Biochemist: The target is a DUF493 domain-containing protein from a Bacteroidota bacterium: MEKPGGNGEEKTCNLFNRQSVNYPVKFDLKAIIETSIKEEESIKNIEKILKKLKVPYENFRMKHSSGGKYISYTVSVDIDSKKQLEDVYTELKKIPGLKFAL

The starting nanobody, numbered sequentially like the target, is: QVQLVESGGGLVQAGGSLRLSCAASGFTVSSKPMGWYRQAPGKEREFVAAILADDDYTYYADSVKGRFTISRDNAKNTVYLQMNSLKPEDTAVYYCAVSKGGPLLATGDDYYWGQGTQVTVSS

Folding the sequences together gives this model.
Amino acid sequence: MEKPGGNGEEKTCNLFNRQSVNYPVKFDLKAIIETSIKEEESIKNIEKILKKLKVPYENFRMKHSSGGKYISYTVSVDIDSKKQLEDVYTELKKIPGLKFAL
Amino acid sequence: QVQLVESGGGLVQAGGSLRLSCAASGFTVSSKPMGWYRQAPGKEREFVAAILADDDYTYYADSVKGRFTISRDNAKNTVYLQMNSLKPEDTAVYYCAVSKGGPLLATGDDYYWGQGTQVTVSS
Repeated sequence: MEKPGGNGEEKTCNLFNRQSVNYPVKFDLKAIIETSIKEEESIKNIEKILKKLKVPYENFRMKHSSGGKYISYTVSVDIDSKKQLEDVYTELKKIPGLKFAL
Repeated sequence: QVQLVESGGGLVQAGGSLRLSCAASGFTVSSKPMGWYRQAPGKEREFVAAILADDDYTYYADSVKGRFTISRDNAKNTVYLQMNSLKPEDTAVYYCAVSKGGPLLATGDDYYWGQGTQVTVSS
């Protein structure tokens, strides 16, 4: 939002203590990828991102959607900073067939 | 031109319900993943719920799971967020979003956003 954004827009969304409130954080990263992409390729791509960004991870698992169009990949991660988390999402959006991640 | 217009926000007592609407133009709501996000004062915008294209596969943030339901009405080109059992912690401006070309993410910046609708839950 330039809207927020607009002239006079606030750079200030980052002034509040978001980093101090939530980091370091442990959570389950989820990525939803189309079934047309092979599972081993998707796992490899996610792991490559986490290793590149030096994010510890464990408990990698997956589940097919009931409609069969998507696979949900879940991995427990340790994130040390807001910047590291942003970098993870920046790389995740490049993964072939990814439709959703949180 | 893609436009998203949220409505349905307001003031409600804790435990109450609201239904938010996101009327879309410039694209068909069934053709792209769409989501709801919210931003409380002093916090970053956070993911609330998503609905994927062509398959009504939905996903929710843990904090709203079981209380909120995302849905769409293709005939009205509109996405909804039904919010039940509202808590003061749900107080935020709620935004509807669609990606410009990539996936929906918890912290995405490359989206079309609506103007937002304020939801205030009093205790």

Where does it sit?

Structural biologist: Its CDR2, CDR3 and framework cover target strand residues Ile32, Tyr70 and Lys99 to Leu102, with helix residues Tyr89 and Lys93 alongside. All structures and binding changes here are computed, not measured.

Biochemist: In CDR3, Ala106 touches target Leu102 and hydrogen-bonds to Ala101's backbone. Does p.Ala106Pro enhance affinity?

Structural biologist: Yes, predicted affinity rises, making this the running best. Proline cannot donate that bond, but its ring reaches target Phe16 and Tyr89 besides Leu102, which probably more than compensates.

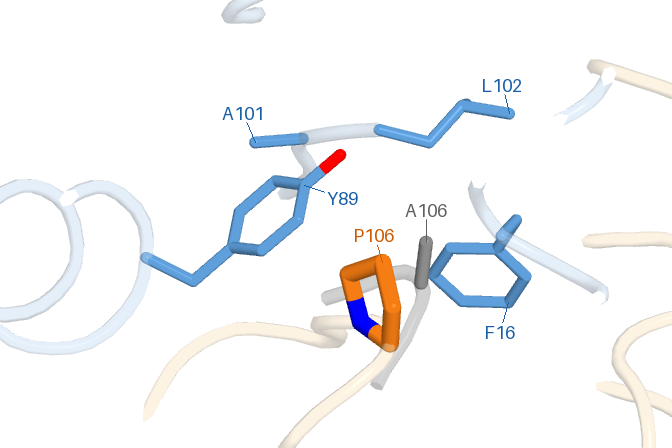
The p.Ala106Pro site with target Phe16, Tyr89 and Leu102; old side chain gray, new orange, target blue. These views use one predicted model apiece and draw its polar contacts as dashes; a bond that most other predictions lack is treated as absent in the text.

Biochemist: Does p.Pro106Asp, replacing that ring, make a better binder?

Structural biologist: No, a far worse one by prediction. No reliable pose emerges; a carboxylate presumably suits these nonpolar neighbours poorly.

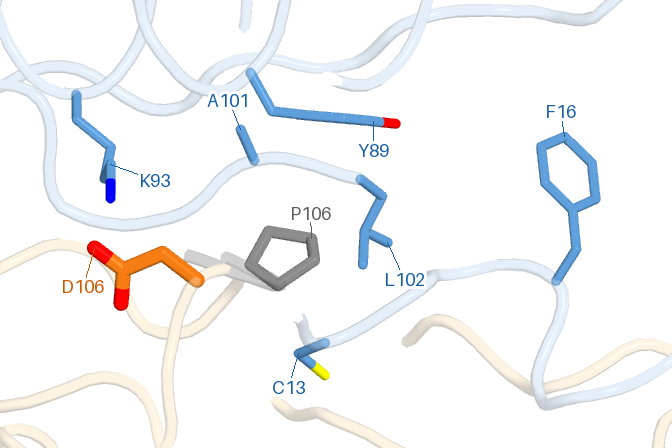
The p.Pro106Asp site with target Phe16, Tyr89 and Leu102.

Biochemist: CDR3's Leu104 lies against target Phe100, with backbone bonds to Lys99 and Ala101. Is p.Leu104Glu worth synthesizing for tighter binding?

Structural biologist: No, it is expected to bind worse. Those contacts survive, but the pose moves. Charge beside Phe100 may be unwelcome.

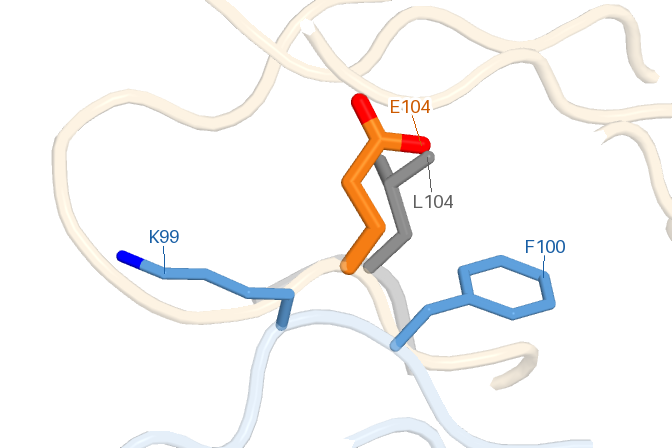
The p.Leu104Glu site with target Lys99 and Phe100, the old binder overlaid on the new pose.

Biochemist: CDR2's Leu52 touches target Ile32, Tyr70, Lys99 and Phe100. Is binding better after p.Leu52Phe?

Structural biologist: Better, the prediction says, so we carry it forward. The partners stay the same in an adjusted pose, and a flat ring probably fills this partly aromatic patch more fully.

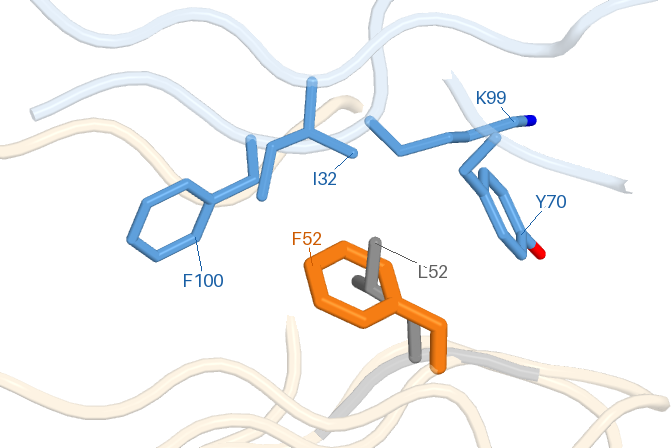
The p.Leu52Phe site with target Ile32, Tyr70, Lys99 and Phe100.

Biochemist: CDR3's Thr107 rests on target Tyr89. Does p.Thr107Tyr improve on the running best?

Structural biologist: No, predicted affinity falls sharply. Tyrosine keeps Tyr89 and adds target Leu15, so the contacts don't explain it.

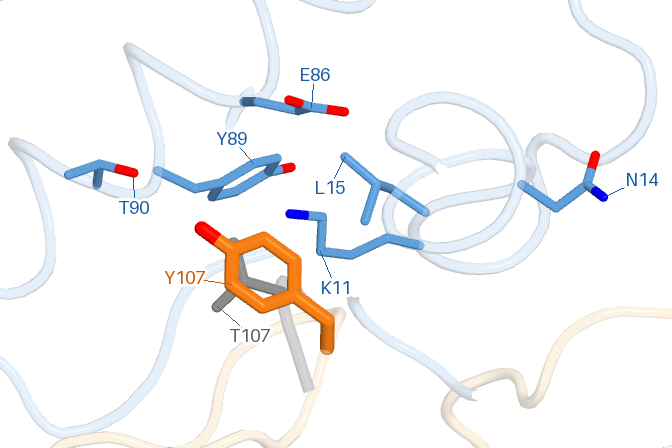
The p.Thr107Tyr site with target Leu15 and Tyr89.

Biochemist: Does p.Leu104Ala, trimming the side chain on target Phe100, make a better binder?

Structural biologist: No, a much worse one, as modelled. Alanine still touches Phe100 and bonds to Ala101, but the Lys99 bond goes, as do the binder's contacts with target Asn17. In this setting, leucine may steady the loop.

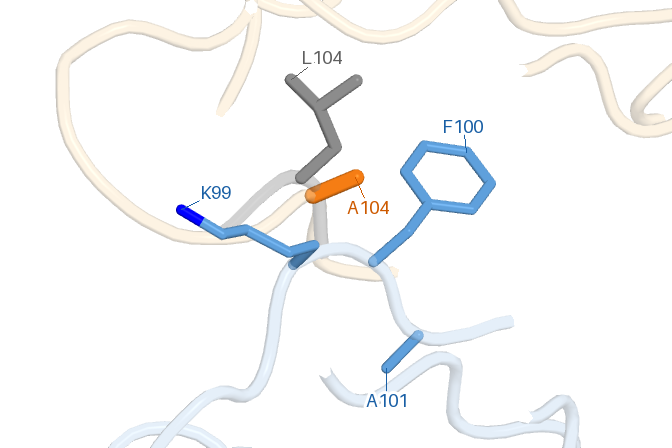
The p.Leu104Ala site with target Lys99, Phe100 and Ala101.

Biochemist: CDR1's Pro33 touches target Lys99, CDR2's Tyr59 touches Lys30, Ile32 and Phe100, and Leu104 meets Phe100. Is p.Pro33Phe with p.Tyr59Lys and p.Leu104Val worth making?

Structural biologist: No, predicted binding is far worse. In a shifted pose, Phe33 meets target Phe100, Lys59 trades the tyrosine's packing for a hydrogen bond to Ser72, and Val104 retains leucine's contacts. No single substitution can be blamed.

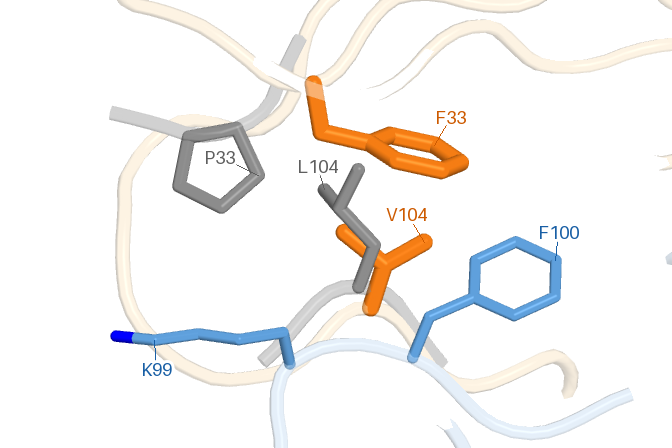
The p.Leu104Val and p.Pro33Phe sites with target Lys99 and Phe100.

Biochemist: CDR2's Asp55 touches target Gly67, Lys69 and Tyr70. Is binding better with p.Asp55Glu, plus p.Leu104Phe by Phe100 and p.Pro106Thr by Phe16 and Tyr89?

Structural biologist: It's predicted to be much worse. The pose moves, Glu55 finds no stable partner, and Thr106 keeps only target Leu102, though Phe104 preserves its position's contacts. Either loss could contribute.

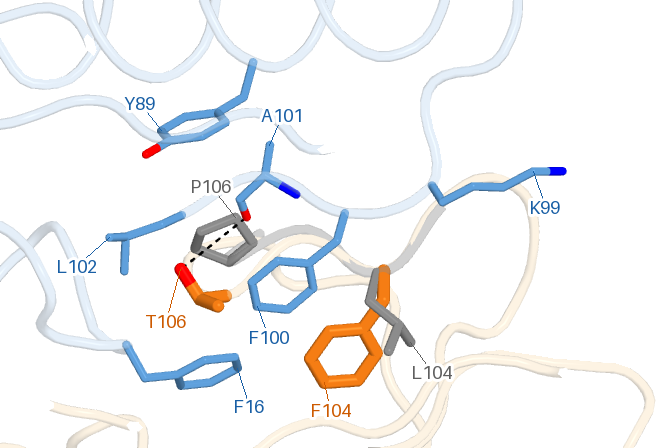
The p.Pro106Thr and p.Leu104Phe sites with target Phe16, Tyr89, Phe100 and Leu102.

Biochemist: Pro106 now touches target Phe16, Tyr89, Ala101 and Leu102. Does p.Pro106Gly alone enhance affinity?

Structural biologist: No, computed affinity drops steeply. Glycine restores the Ala101 backbone bond but loses the packing, suggesting that proline's ring and rigidity matter more.

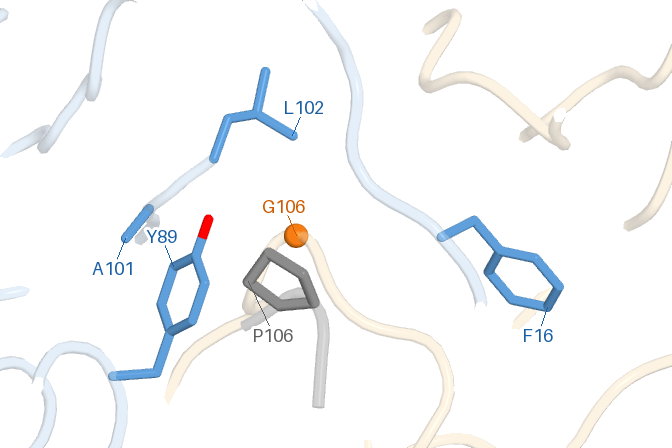
The p.Pro106Gly site with target Phe16, Tyr89, Ala101 and Leu102.

Biochemist: Phe52 sits among target Ile32, Tyr70, Lys99 and Phe100. Does p.Phe52Tyr make a better binder?

Structural biologist: No, a far worse one in the prediction. The pose changes and its Lys99 contact disappears. The hydroxyl may not fit.

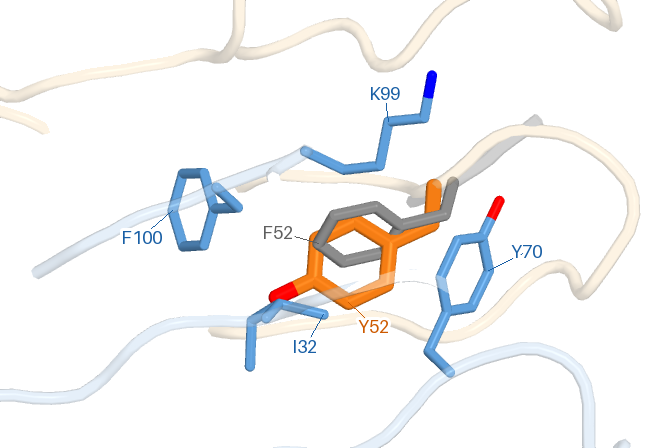
The p.Phe52Tyr site with target Ile32, Tyr70, Lys99 and Phe100.

Biochemist: In CDR3, Pro103 touches target Lys93, Leu98 and Lys99, while Tyr111 grazes Phe16. Are p.Pro103Lys and p.Tyr111Trp worth making, together with p.Phe52Trp in the Ile32 patch?

Structural biologist: No, expect much weaker binding. With the pose displaced, Trp52 bonds to target Lys99's backbone but leaves Ile32 and Tyr70, Lys103 only brushes Lys99, and Trp111 meets Leu15. Bulk at 52 or lysine among lysines could be responsible.

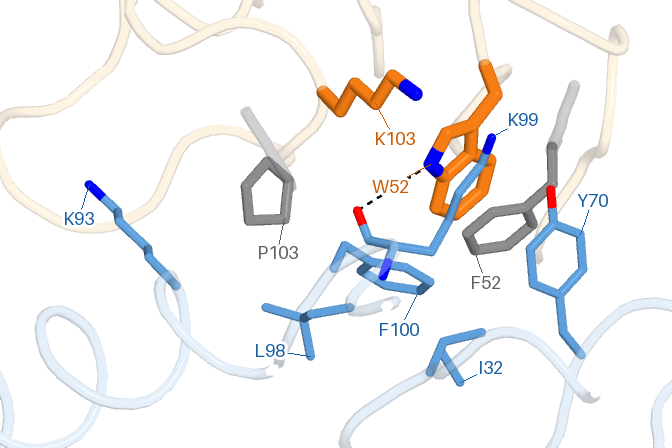
The p.Phe52Trp and p.Pro103Lys sites with target Ile32, Tyr70, Lys93 and Lys99.

Biochemist: Is binding better after p.Leu104Phe, p.Thr107Tyr and p.Tyr111Phe, at the contacts with target Phe100, Tyr89 and Phe16 respectively?

Structural biologist: No, it's modelled as far worse. The binder shifts: Phe104 holds its contacts, Tyr107 merely skims target Lys11, and Phe111 has no lasting partner. The tyrosine was already costly alone and may be here too.

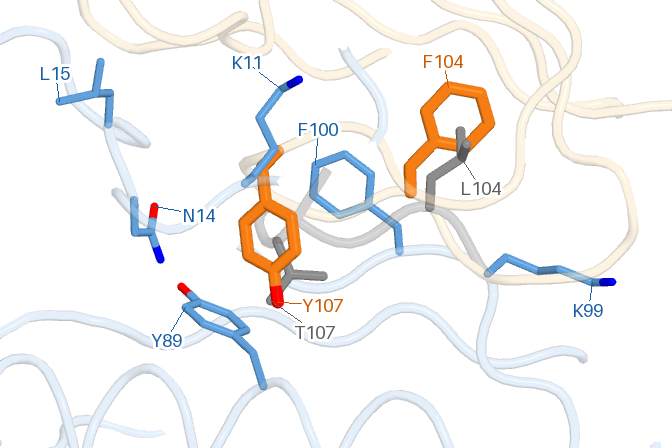
The p.Leu104Phe and p.Thr107Tyr sites with target Lys11, Tyr89 and Phe100.

Biochemist: Tyr59 spans target Lys30, Ile32 and Phe100. Does p.Tyr59Lys by itself enhance affinity?

Structural biologist: No, predicted affinity is greatly diminished. Lysine keeps only Phe100, and positive charge near target Lys30 may be unfavorable.

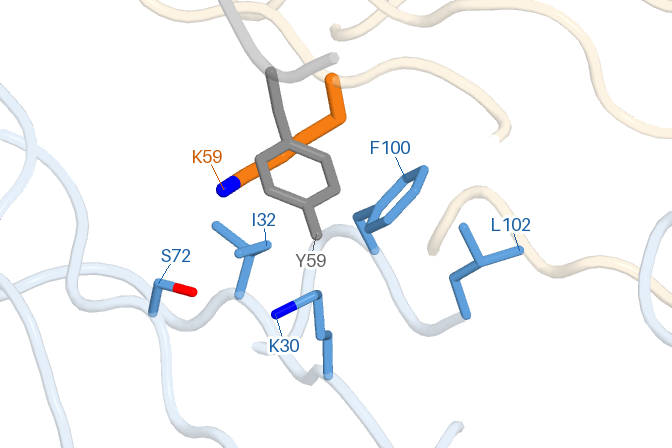
The p.Tyr59Lys site with target Lys30, Ile32 and Phe100.

Biochemist: Does p.Tyr59Trp, a larger ring against the same residues, make a better binder?

Structural biologist: No, it's computed to be far worse. It keeps all those partners and adds target Leu102, so the contacts offer no explanation.

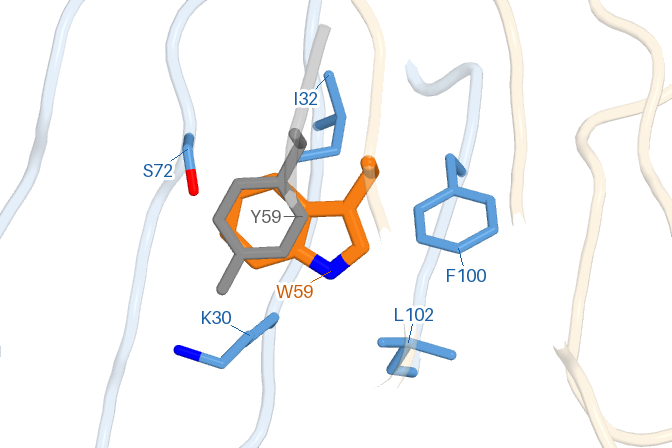
The p.Tyr59Trp site with target Lys30, Ile32, Phe100 and Leu102.

Biochemist: Is p.Pro103Tyr, against target Lys93, Leu98 and Lys99, worth synthesizing?

Structural biologist: No, predicted binding is worse. The partners are unchanged, so perhaps proline helps by shaping the loop.

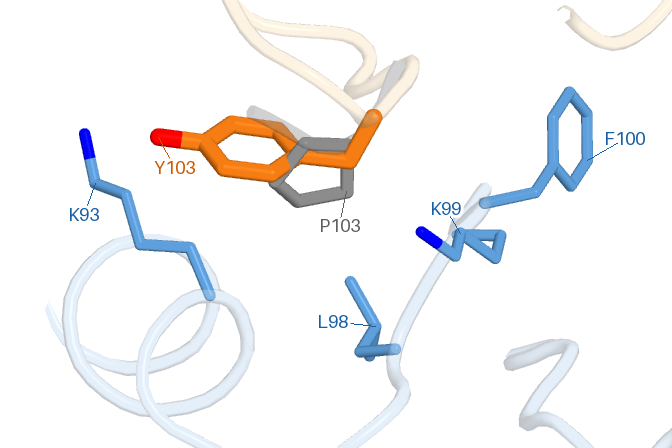
The p.Pro103Tyr site with target Lys93, Leu98 and Lys99.

Biochemist: CDR2's Ala53 makes a backbone hydrogen bond to target Tyr70, while Tyr59 and Leu104 both touch Phe100. Is binding better after p.Ala53Pro, p.Tyr59Ile and p.Leu104Ala together?

Structural biologist: Better, by prediction, and this mutant becomes the running best. Pro53 keeps the Tyr70 bond, Ile59 touches only Phe100, and Ala104 holds Phe100 and both backbone bonds. Binder framework residue Glu44 gains hydrogen bonds to target Gln19 and Ser20, while Pro106 leaves Phe16. No substitution earns individual credit, but Ala104 was harmful alone, so its context appears to matter.

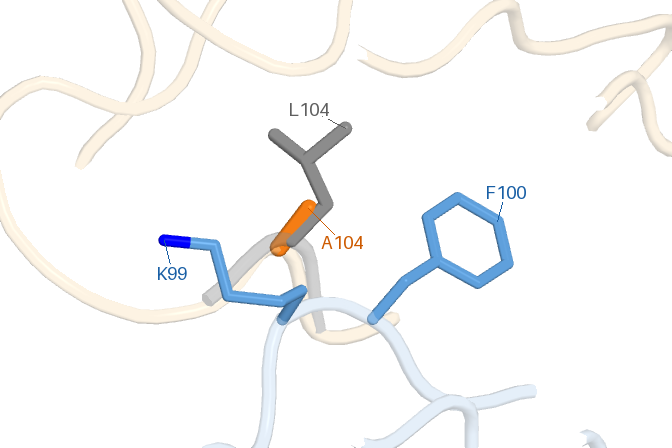
The p.Leu104Ala site with target Lys99 and Phe100.

Biochemist: Thr107 still rests on target Tyr89. Does p.Thr107Tyr enhance affinity in this background?

Structural biologist: No, predicted affinity is comparable, so threonine stays. Tyrosine touches target Asn17, Arg18, Glu86 and Tyr89. The rearranged interface may accommodate a ring that was costly earlier.

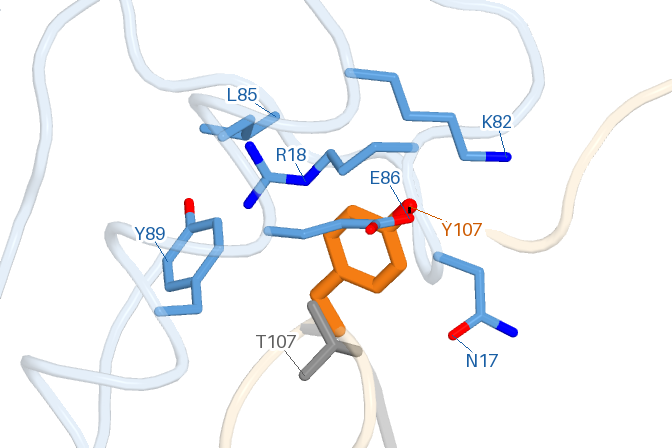
The p.Thr107Tyr site with target Asn17, Arg18, Glu86 and Tyr89.

Biochemist: Which design is best overall?

Structural biologist: The one carrying p.Leu52Phe, p.Ala53Pro, p.Tyr59Ile, p.Leu104Ala and p.Ala106Pro, predicted to bind far better than the start, with a confidently modelled interface: QVQLVESGGGLVQAGGSLRLSCAASGFTVSSKPMGWYRQAPGKEREFVAAIFPDDDYTIYADSVKGRFTISRDNAKNTVYLQMNSLKPEDTAVYYCAVSKGGPALPTGDDYYWGQGTQVTVSS

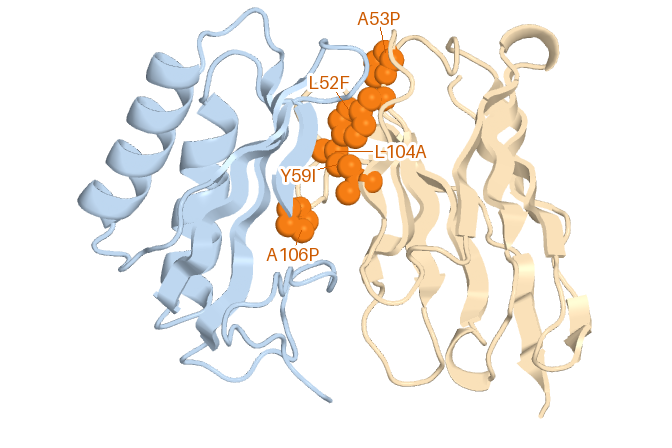
The final complex, target pale blue and binder pale orange, with side chains that differ from the start as orange spheres.

Biochemist: What does this target want from a binder?

Structural biologist: The predictions favor backbone pairing from binder position 104 to target Lys99 and Ala101, surrounded by nonpolar packing. They favor phenylalanine at 52 against Ile32, Tyr70 and Phe100, proline at 106 against Tyr89 and Leu102, and proline at 103 beside Leu98. Binder Pro53, Ile59 and Ala104 are supported only as a set. The binder's framework, notably Glu44 and Phe47, holds the target loop from Asn14 to Ser20.

They disfavor charged replacements at 59, 104 and 106, glycine at 106, tyrosine at 52 or 103, and tryptophan at 59. Tyrosine at 107 is neutral at best, so extra contacts alone are a poor guide.